A binder for this site on the C-lysozyme inhibitor from Paracoccus had to suit two kinds of chemistry at once. A strand offered backbone groups for hydrogen bonding, while the neighboring helical surface mixed nonpolar side chains with polar and charged ones, which are costly to bury without partners. All structures and effects described here came from prediction rather than measurement, and real binding may differ.

Target sequence: MNTRFCALIALVLSLPATSFAQSEKTEPSLADLTEDKKMQAAFDDMAGEVELPDWVKSKAVTSPGQRVSFDGKEYLAMTGCEQHQCGAHKIAVLYDEQSGTMYGLLTAGDEESGSETLTWLNIGGGPESIDGKTLLFAAVTGSIENHPEDFQYAQ

Starting binder, a 63-residue minibinder: MRYDADNVPEELFERHPGLRALVEDLKKKGLYLVVQDPDSGEELLYVIPNPETGKEPKIEYYR

Predicted structure:
């Protein structure tokens, strides 16, 4: 297990990235950005004018999305990481398929220097900001996958 | 206000039960979470390594 990042949590706990690709094949994932035009539009609206790293859309190691809910809405939590850099370069999104709303967290780190950047996309300042940010962190850390009942809010 | 993982007010956990679960899971992994009180304006939730060994991340927001 590689947990030596400074401010980022290694998404991989005890299993390598293959668990991400194999866990639930029927749910959408970020790999669907190549062909799913609704998801592409939601993702582009989330990112706005931000230039995201190329790996996010084309070379991410992904896992099937997991359904989460809070504040009366269901979201699809989807994650990806950069091949060969999955300890440090990760993205998570919360995607409301009904409204097309998407929230994101991009983590980028340099394991050699120990510096890290967290980039919040389309989220902040509202009543949902703590719960949404909590779910995004939990997705990036693998906490939702490891403890799914702990992230199913009562509604 | 800014809370480390050991000082998050119980009221905040009661309002945000997923936050409690996240903090507990991060502690098991030996990681450290800092939470900023939402009532103080700009909300900030981020993770740092064990404070003895790591650096705080740079935080960017795009709306």
């Amino acid at each position: 297990m590689n947990t030596r990042f400074c401010a980022l949590i290694a998404l991989v706990l005890s299993l390598p990235a293959t668990s991400f690709a194999q866990s639930e094949k029927t749910e959408p994932s970020l790999a669907d950005l190549t062909e799913d035009k609704k998801m592409q539009a939601a993702f582009d609206d989330m990112a706005g004018e931000v230039e995201l790293p190329d790996w996010v859309k084309s070379k991410a190691v992904t896992s099937p999305g997991q359904r989460v809910s809070f504040d009366g809405k269901e979201y699809l939590a989807m994650t990806g990481c950069e091949q060969h850099q999955c300890g440090a370069h990760k993205i998570a999104v919360l995607y409301d398929e009904q409204s097309g709303t998407m929230y994101g967290l991009l983590t980028a780190g340099d394991e050699e220097s120990g510096s890290e950047t967290l980039t919040w996309l389309n989220i902040g300042g509202g009543p949902e900001s703590i719960d949404g940010k909590t779910l995004l962190f939990a997705a990036v850390t693998g906490s939702i996958e490891n403890h799914p009942e702990d992230f199913q809010y009562a509604q | 206000m800014r809370y480390d993982a050991d000082n998050v007010p119980e009221e905040l956990f009661e309002r945000h039960p997923g936050l409690r679960a996240l903090v507990e899971d991060l502690k098991k992994k030996g990681l450290y979470l800092v939470v900023q009180d939402p009532d103080s304006g700009e909300e900030l939730l981020y993770v740092i390594p064990n404070p003895e060994t790591g650096k705080e991340p740079k935080i960017e927001y795009y709306r």

In the starting model, the binder's second helix lay across the target's Thr134, Phe137, Ala138, Thr141 and Phe151. Its fourth strand paired with the target strand through backbone hydrogen bonds from Lys58, Glu60 and Tyr62. Below, Val50 and all residues numbered above 63 belong to the target, and the rest to the binder. Each design was made from, and compared with, the working design, the best one up to that point.

Under leucine 26 to phenylalanine and glutamate 60 to aspartate, the interface was predicted to become much weaker. Leu26 had rested against target Thr141, and Glu60 had lain along Thr117 and Thr119, hydrogen bonding to the latter. The new complex could not be modelled reliably. A ring may have crowded the first site, or the shorter acid may have fallen short at the second. The starting binder remained the working design.

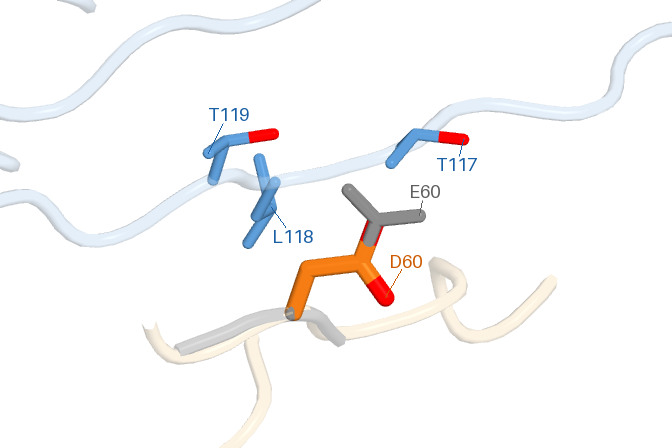
Glutamate 60 to aspartate beside target Thr117, Leu118 and Thr119, with the old side chain gray, the new one orange and target residues blue. These views use one predicted model apiece and draw its polar contacts as dashes; the description keeps to bonds found in a majority of the models.

Following valine 8 to isoleucine, glycine 18 to leucine and tyrosine 62 to histidine, the complex showed improved predicted binding. Gly18 had offered only a backbone hydrogen bond to target Tyr153, whereas Leu18 reached Asp131, Leu135, Phe151 and Tyr153. His62 kept the strand pairing but lost contact with Leu121, and position 8 stayed off the interface. Covering a largely nonpolar patch with leucine was a plausible source of the gain, although no substitution was isolated. All three were carried forward.

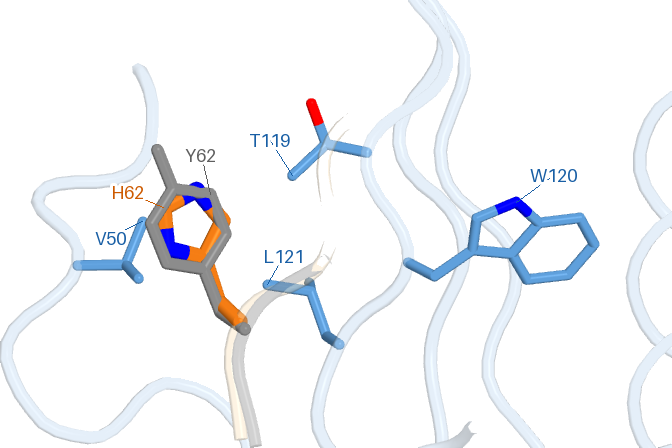
Tyrosine 62 to histidine near target Val50, Thr119, Trp120 and Leu121.

Predicted affinity for the variant with lysine 55 to phenylalanine and histidine 62 to methionine went down. Phe55 settled against target Gly114, Ser115 and Glu116, a polar stretch that Lys55 had only skirted and that offers a ring little to bury. Met62 still met Val50 and Thr119 but lacked the backbone hydrogen bond to Asn122, which may have loosened the end of the paired strand. Neither substitution was kept.

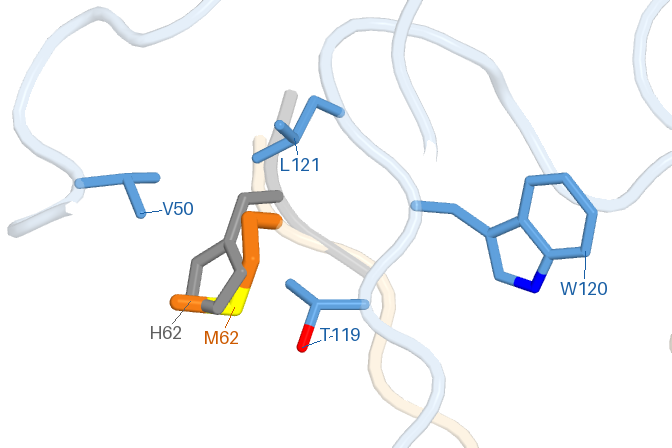
Histidine 62 to methionine near target Val50, Thr119, Trp120 and Leu121.

With alanine 5 to serine, the modelled interface became stronger. Neither residue made lasting contact with the target, so the effect was presumably indirect. Elsewhere, the backbone of binder Leu44 gained a hydrogen bond to target Lys133 and Tyr46 gained one to the backbone of Ile130, while Glu60 lost its bond to Thr119 and Leu22 its contact with Phe151. Ser5 entered the working design.

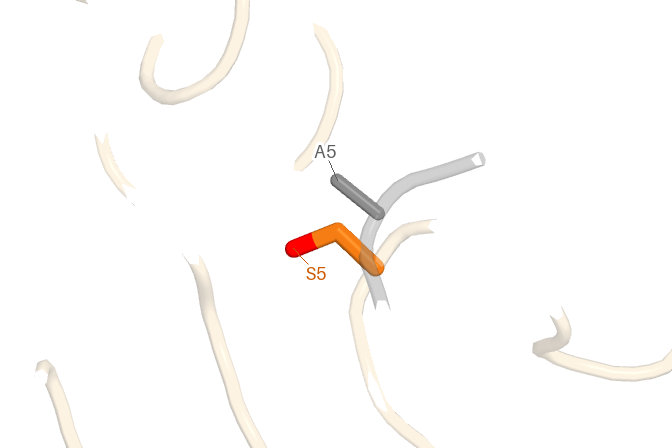
Alanine 5 to serine, with no target residue near enough to draw.

After glutamate 42 to arginine and leucine 45 to methionine, computed binding improved. Leu45, in the third strand, had only grazed target Lys133, but Met45 lay against Lys133, Thr134 and Phe137. Its longer, flexible side chain probably fitted this helical surface better. Arg42, like Glu42, had no stable partner, although its neighbor Glu43 now formed a salt bridge with Lys133. Val47 also reached Phe137, while the newly formed hydrogen bonds of Leu44 and Tyr46 disappeared. Both substitutions were retained, their separate contributions unknown.

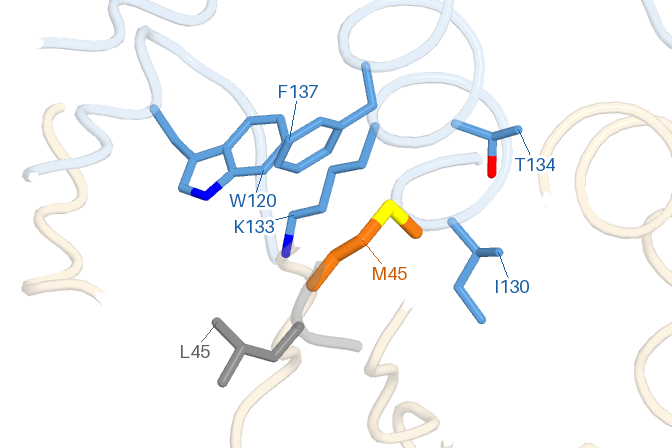
Leucine 45 to methionine beside target Lys133, Thr134 and Phe137.

Predicted affinity fell sharply for leucine 12 to methionine with leucine 19 to lysine. The two leucines had made only marginal contact with target Ile130 and Thr134, respectively, yet no dependable complex emerged without them. They may have supported the binder's own core, where a lysine charge would be poorly tolerated. The working design was unchanged.

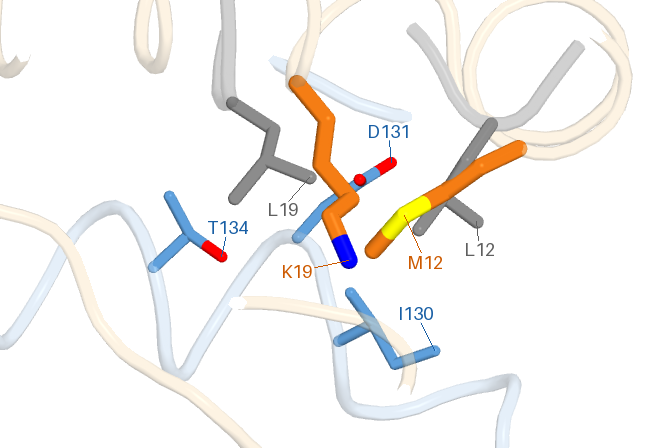
Leucine 19 to lysine and leucine 12 to methionine near target Ile130, Asp131 and Thr134.

Under leucine 19 to isoleucine and leucine 22 to arginine, the interface was expected to become far weaker. Leu22 had occupied the patch formed by target Thr134, Phe137, Ala138 and Phe151. In the new model the binder shifted, Arg22 formed a salt bridge with Asp131, and binder His16 lost its hydrogen bond to that residue. Ile19 only brushed Pro127 and Ile130. The new ion pair apparently did not repay the loss of nonpolar burial, and the design was dropped.

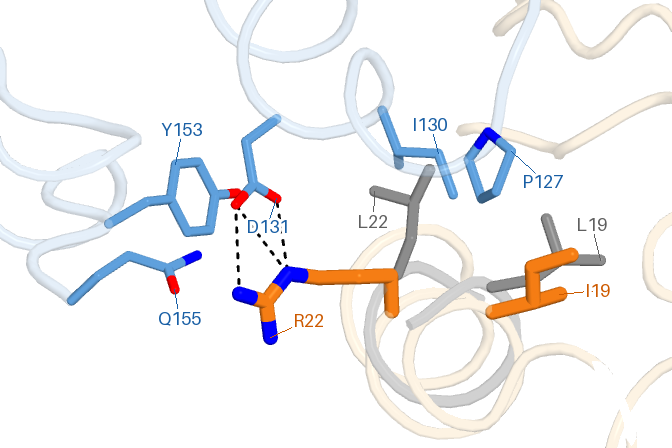
Leucine 22 to arginine and leucine 19 to isoleucine near target Pro127, Ile130 and Asp131, with the old binder overlaid on the new pose.

Following leucine 44 to lysine, the complex showed impaired predicted binding. Neither side chain engaged the target consistently, but the adjacent Met45 lost its contacts with Lys133, Thr134 and Phe137, while binder Leu33 and Tyr46 gained others. This suggested an unfavorable adjustment of the third strand. The working design kept Leu44.

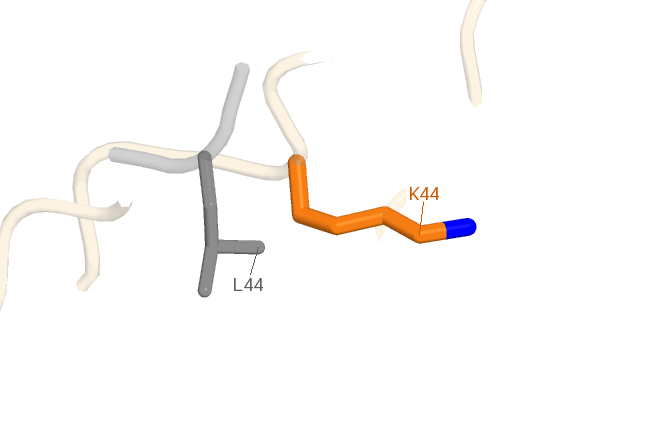
Leucine 44 to lysine, with no target residue within drawing distance.

Computed affinity for the variant with leucine 18 to phenylalanine and arginine 63 to leucine went down. Phe18 preserved the contacts with target Leu135, Phe151 and Tyr153 and added Ser69. Leu63 touched Ile123 but could not make the hydrogen bond that Arg63 had made to the backbone of Gly124, and Met45 left Thr134. The lost bond or the bulkier ring may have outweighed the added contact. Neither substitution was adopted.

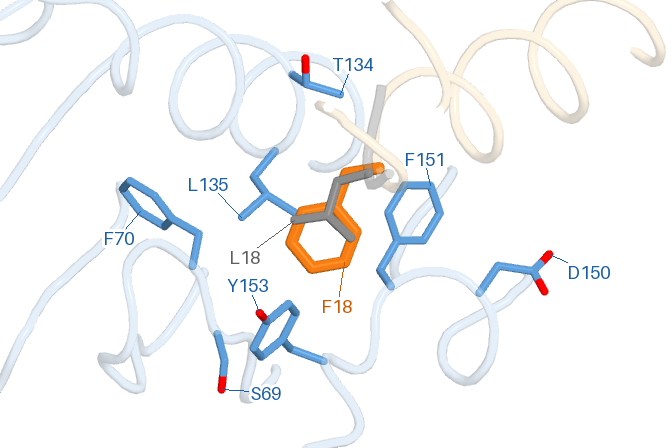
Leucine 18 to phenylalanine among target Ser69, Leu135, Phe151 and Tyr153.

With proline 57 to histidine and lysine 58 to histidine, the predicted interface became weaker. Pro57 had sat against target Glu116 and Leu118, and Lys58 had paired with both backbones while lying along Thr117. His57 contacted Ser115 and took over a backbone bond to Glu116, but His58 scarcely reached the strand. The pairing thus appeared to fray at this end, and the design was set aside.

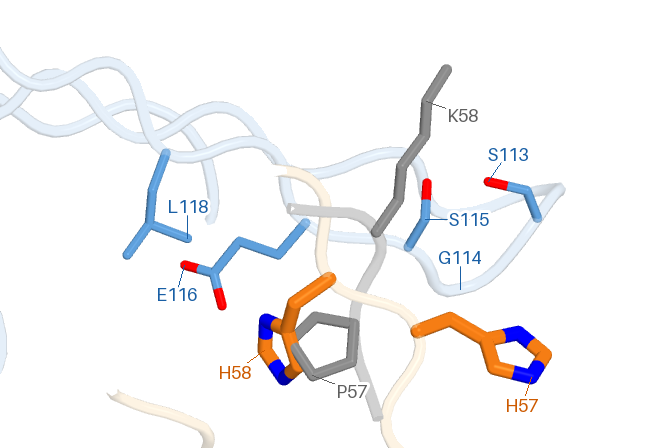
Proline 57 to histidine and lysine 58 to histidine near target Ser115, Glu116 and Leu118, with the old binder overlaid on the new pose.

After tyrosine 46 to leucine and tyrosine 61 to phenylalanine, modelled binding was impaired. Leu46 made firmer contact with target Phe137 than Tyr46 had. Phe61 stayed against Trp120 but, lacking a hydroxyl, lost the hydrogen bond and contact with Lys133. That loss may have contributed, as may the removal of a large ring from the third strand. Both tyrosines were retained.

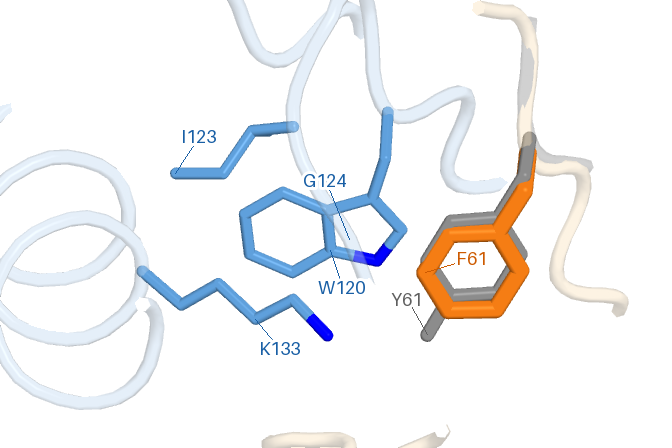
Tyrosine 61 to phenylalanine near target Trp120 and Lys133.

Predicted affinity dropped steeply for histidine 16 to asparagine, proline 38 to arginine and glutamate 43 to arginine. Asn16 still touched target Ile130 but lost the hydrogen bond to Asp131, and Arg38 gave up the proline's contact with Ile130. Arg43 lay against Pro127 and Ile130, without the glutamate's hydrogen bond to Ser129 or salt bridge to Lys133. Placing a positive charge near that lysine was probably unfavorable, though all three positions lost interactions. None of the substitutions was kept.

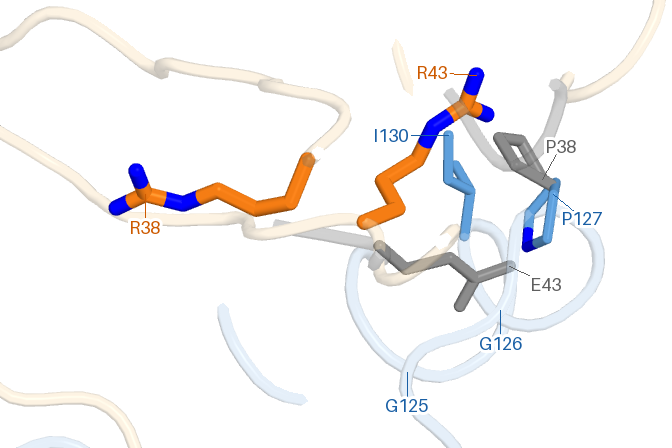
Glutamate 43 to arginine and proline 38 to arginine near target Gly125, Pro127 and Ile130, with the old binder overlaid on the new pose.

Under leucine 19 to glutamine and histidine 62 to methionine, the computed interface became much weaker. Leu19 had lain at the edge of target Thr134, and His62 had touched Val50 and paired with Trp120 and Asn122. The variant could not be placed on the target with confidence. Because Met62 had earlier been compatible with a defined complex, suspicion fell more on the polar residue at position 19. The working design stood.

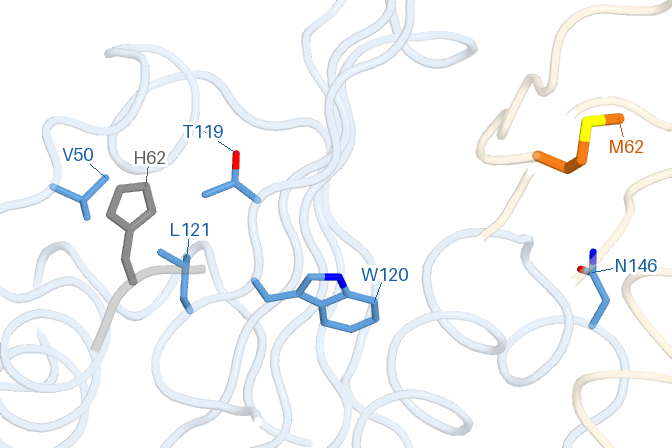
Histidine 62 to methionine near target Val50, Thr119 and Trp120, with the variant overlaid on the earlier design's pose.

Following lysine 58 to isoleucine, the complex showed severely impaired predicted binding. Ile58 kept the backbone bond to target Glu116 but lost the one to Leu118 and the contact with Thr117. Farther away, the salt bridge between binder Glu43 and Lys133 broke. Although isoleucine generally favors strands, the long, unbranched lysine seemed better suited to this position, and it was kept.

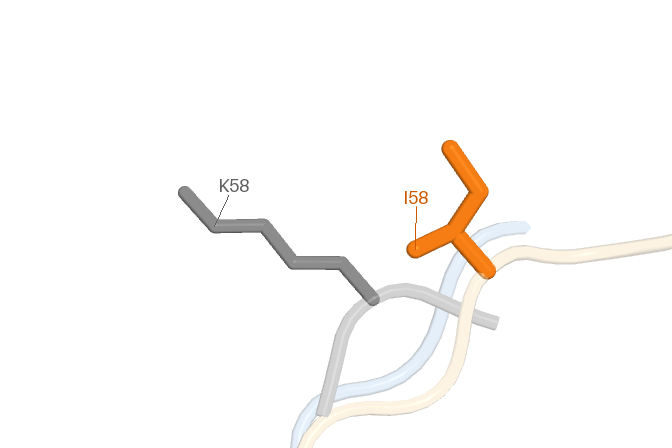
Lysine 58 to isoleucine, with the old binder overlaid on the new pose and no target residue close enough to show.

Expected affinity for the variant with leucine 18 to arginine and leucine 19 to asparagine went far down. No trustworthy binding arrangement was found. Arginine would have brought a charge to target Leu135, Phe151 and Tyr153, where Leu18 had been nestled, and asparagine again made position 19 polar. Either could have been responsible, and both were rejected.

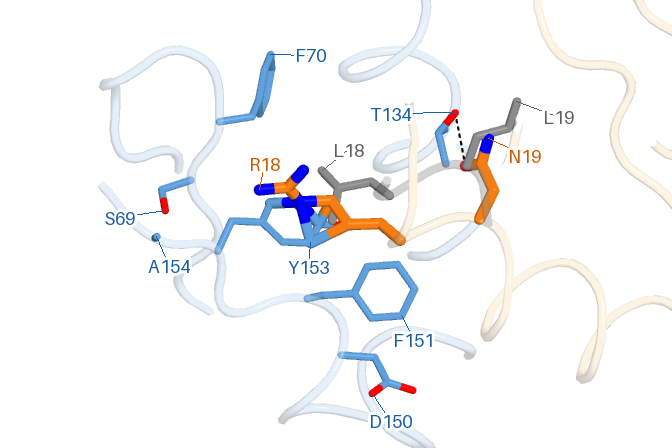
Leucine 18 to arginine and leucine 19 to asparagine near target Thr134, Phe151 and Tyr153.

With leucine 44 to lysine and proline 49 to lysine, the interface was predicted to become stronger. Neither position held a contact with the target before or after. Binder Glu43 gained hydrogen bonds to the backbone of target Ile130 and, through its own backbone, to Lys133, while Tyr61 lost its bond to Lys133 and Pro38 left Ile130. Since Lys44 alone had been unfavorable in the same working design, Lys49 made the difference in this context, by a route the contacts did not reveal. Both were carried forward.

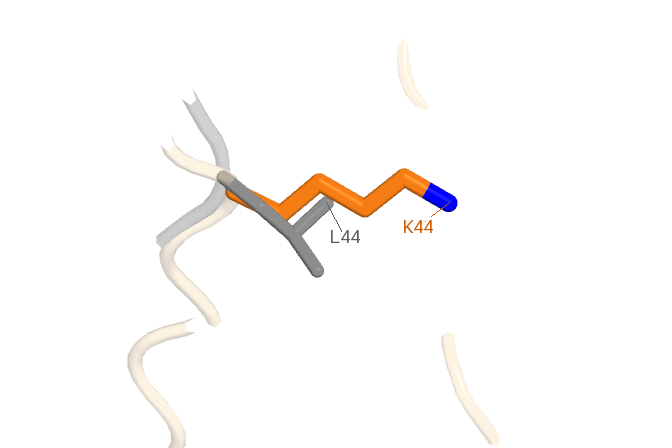
Leucine 44 to lysine, with no target residue close enough to be drawn.

After leucine 26 to threonine and tyrosine 46 to valine, computed binding was greatly impaired. Thr26 touched target Phe137 instead of Thr141, Val46 lost the tyrosine's faint contacts with Leu118 and Phe137, and Met45 came away from Phe137. Two smaller, beta-branched residues may have left this region underfilled. The design was discarded.

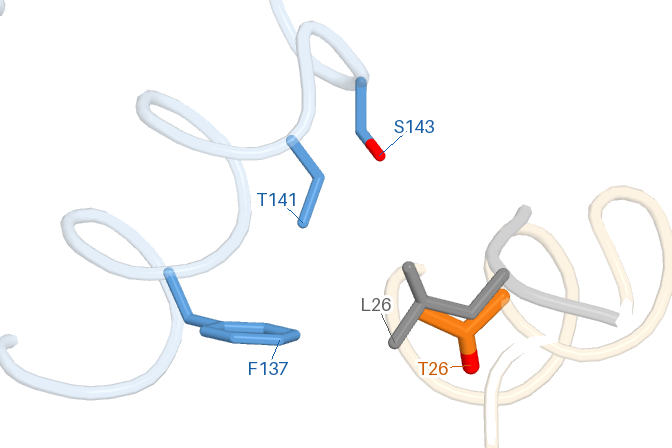
Leucine 26 to threonine near target Phe137, Thr141 and Ser143.

Predicted affinity for the variant with leucine 22 to histidine and glutamate 60 to leucine went down markedly. His22 kept the contacts with target Thr134, Phe137 and Ala138, adding Phe151 and a hydrogen bond to Thr141. Leu60 preserved the strand pairing but lost the side-chain bond to Thr119, and binder Glu43 lost its bonds to Ser129 and Ile130. Burying a polar ring in a mostly nonpolar patch may have cost more than its new bond returned, though Leu60 could have shared the blame. Neither was kept.

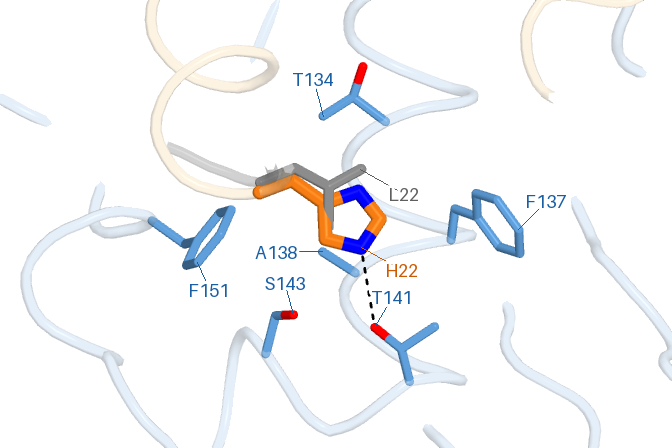
Leucine 22 to histidine among target Thr134, Phe137, Ala138, Thr141 and Phe151.

The best design overall was the one that introduced Lys44 and Lys49, and it also carried Ser5, Ile8, Leu18, Arg42, Met45 and His62. Its interface was modelled with confidence, and its predicted binding was far better than that of the starting binder.

Final sequence: MRYDSDNIPEELFERHPLLRALVEDLKKKGLYLVVQDPDSGREKMYVIKNPETGKEPKIEYHR

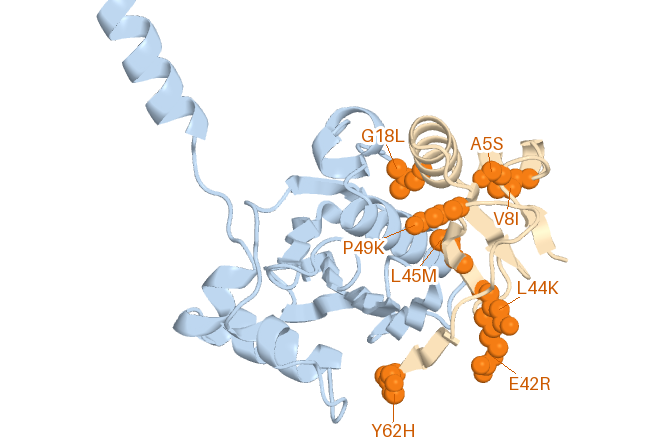
The whole final complex, with the target pale blue, the binder pale orange and side chains that differ from the start as orange spheres.

Against the target's helical surface, the predictions favored flexible, medium-sized nonpolar side chains: binder Leu18 on Leu135 and Phe151, Leu22 on Thr134, Phe137 and Ala138, Leu26 on Thr141, and Met45 across Lys133, Thr134 and Phe137. Around these they favored polar partners, with His16 bonded to Asp131, Glu43 to Ser129 and the Ile130 backbone, and the never-varied Asp25 and Lys29 to Ser143, His147 and the Thr141 backbone. Along the target strand they favored continuous backbone pairing from Glu116 to Asn122, supplied by Lys58, Glu60 and His62, with Tyr61 against Trp120.

The predictions disfavored designs with charged or polar side chains at positions 18, 19 or 22, a larger or smaller residue at 26, a smaller one at 46, a reversed charge at 43, or a replacement for Lys58 or Glu60. Of these, only the Lys58 preference was tested by a single substitution, so the others remained inferences. Added contacts did not by themselves raise predicted affinity, and positions away from the interface, such as 5, 44 and 49, could move it in either direction.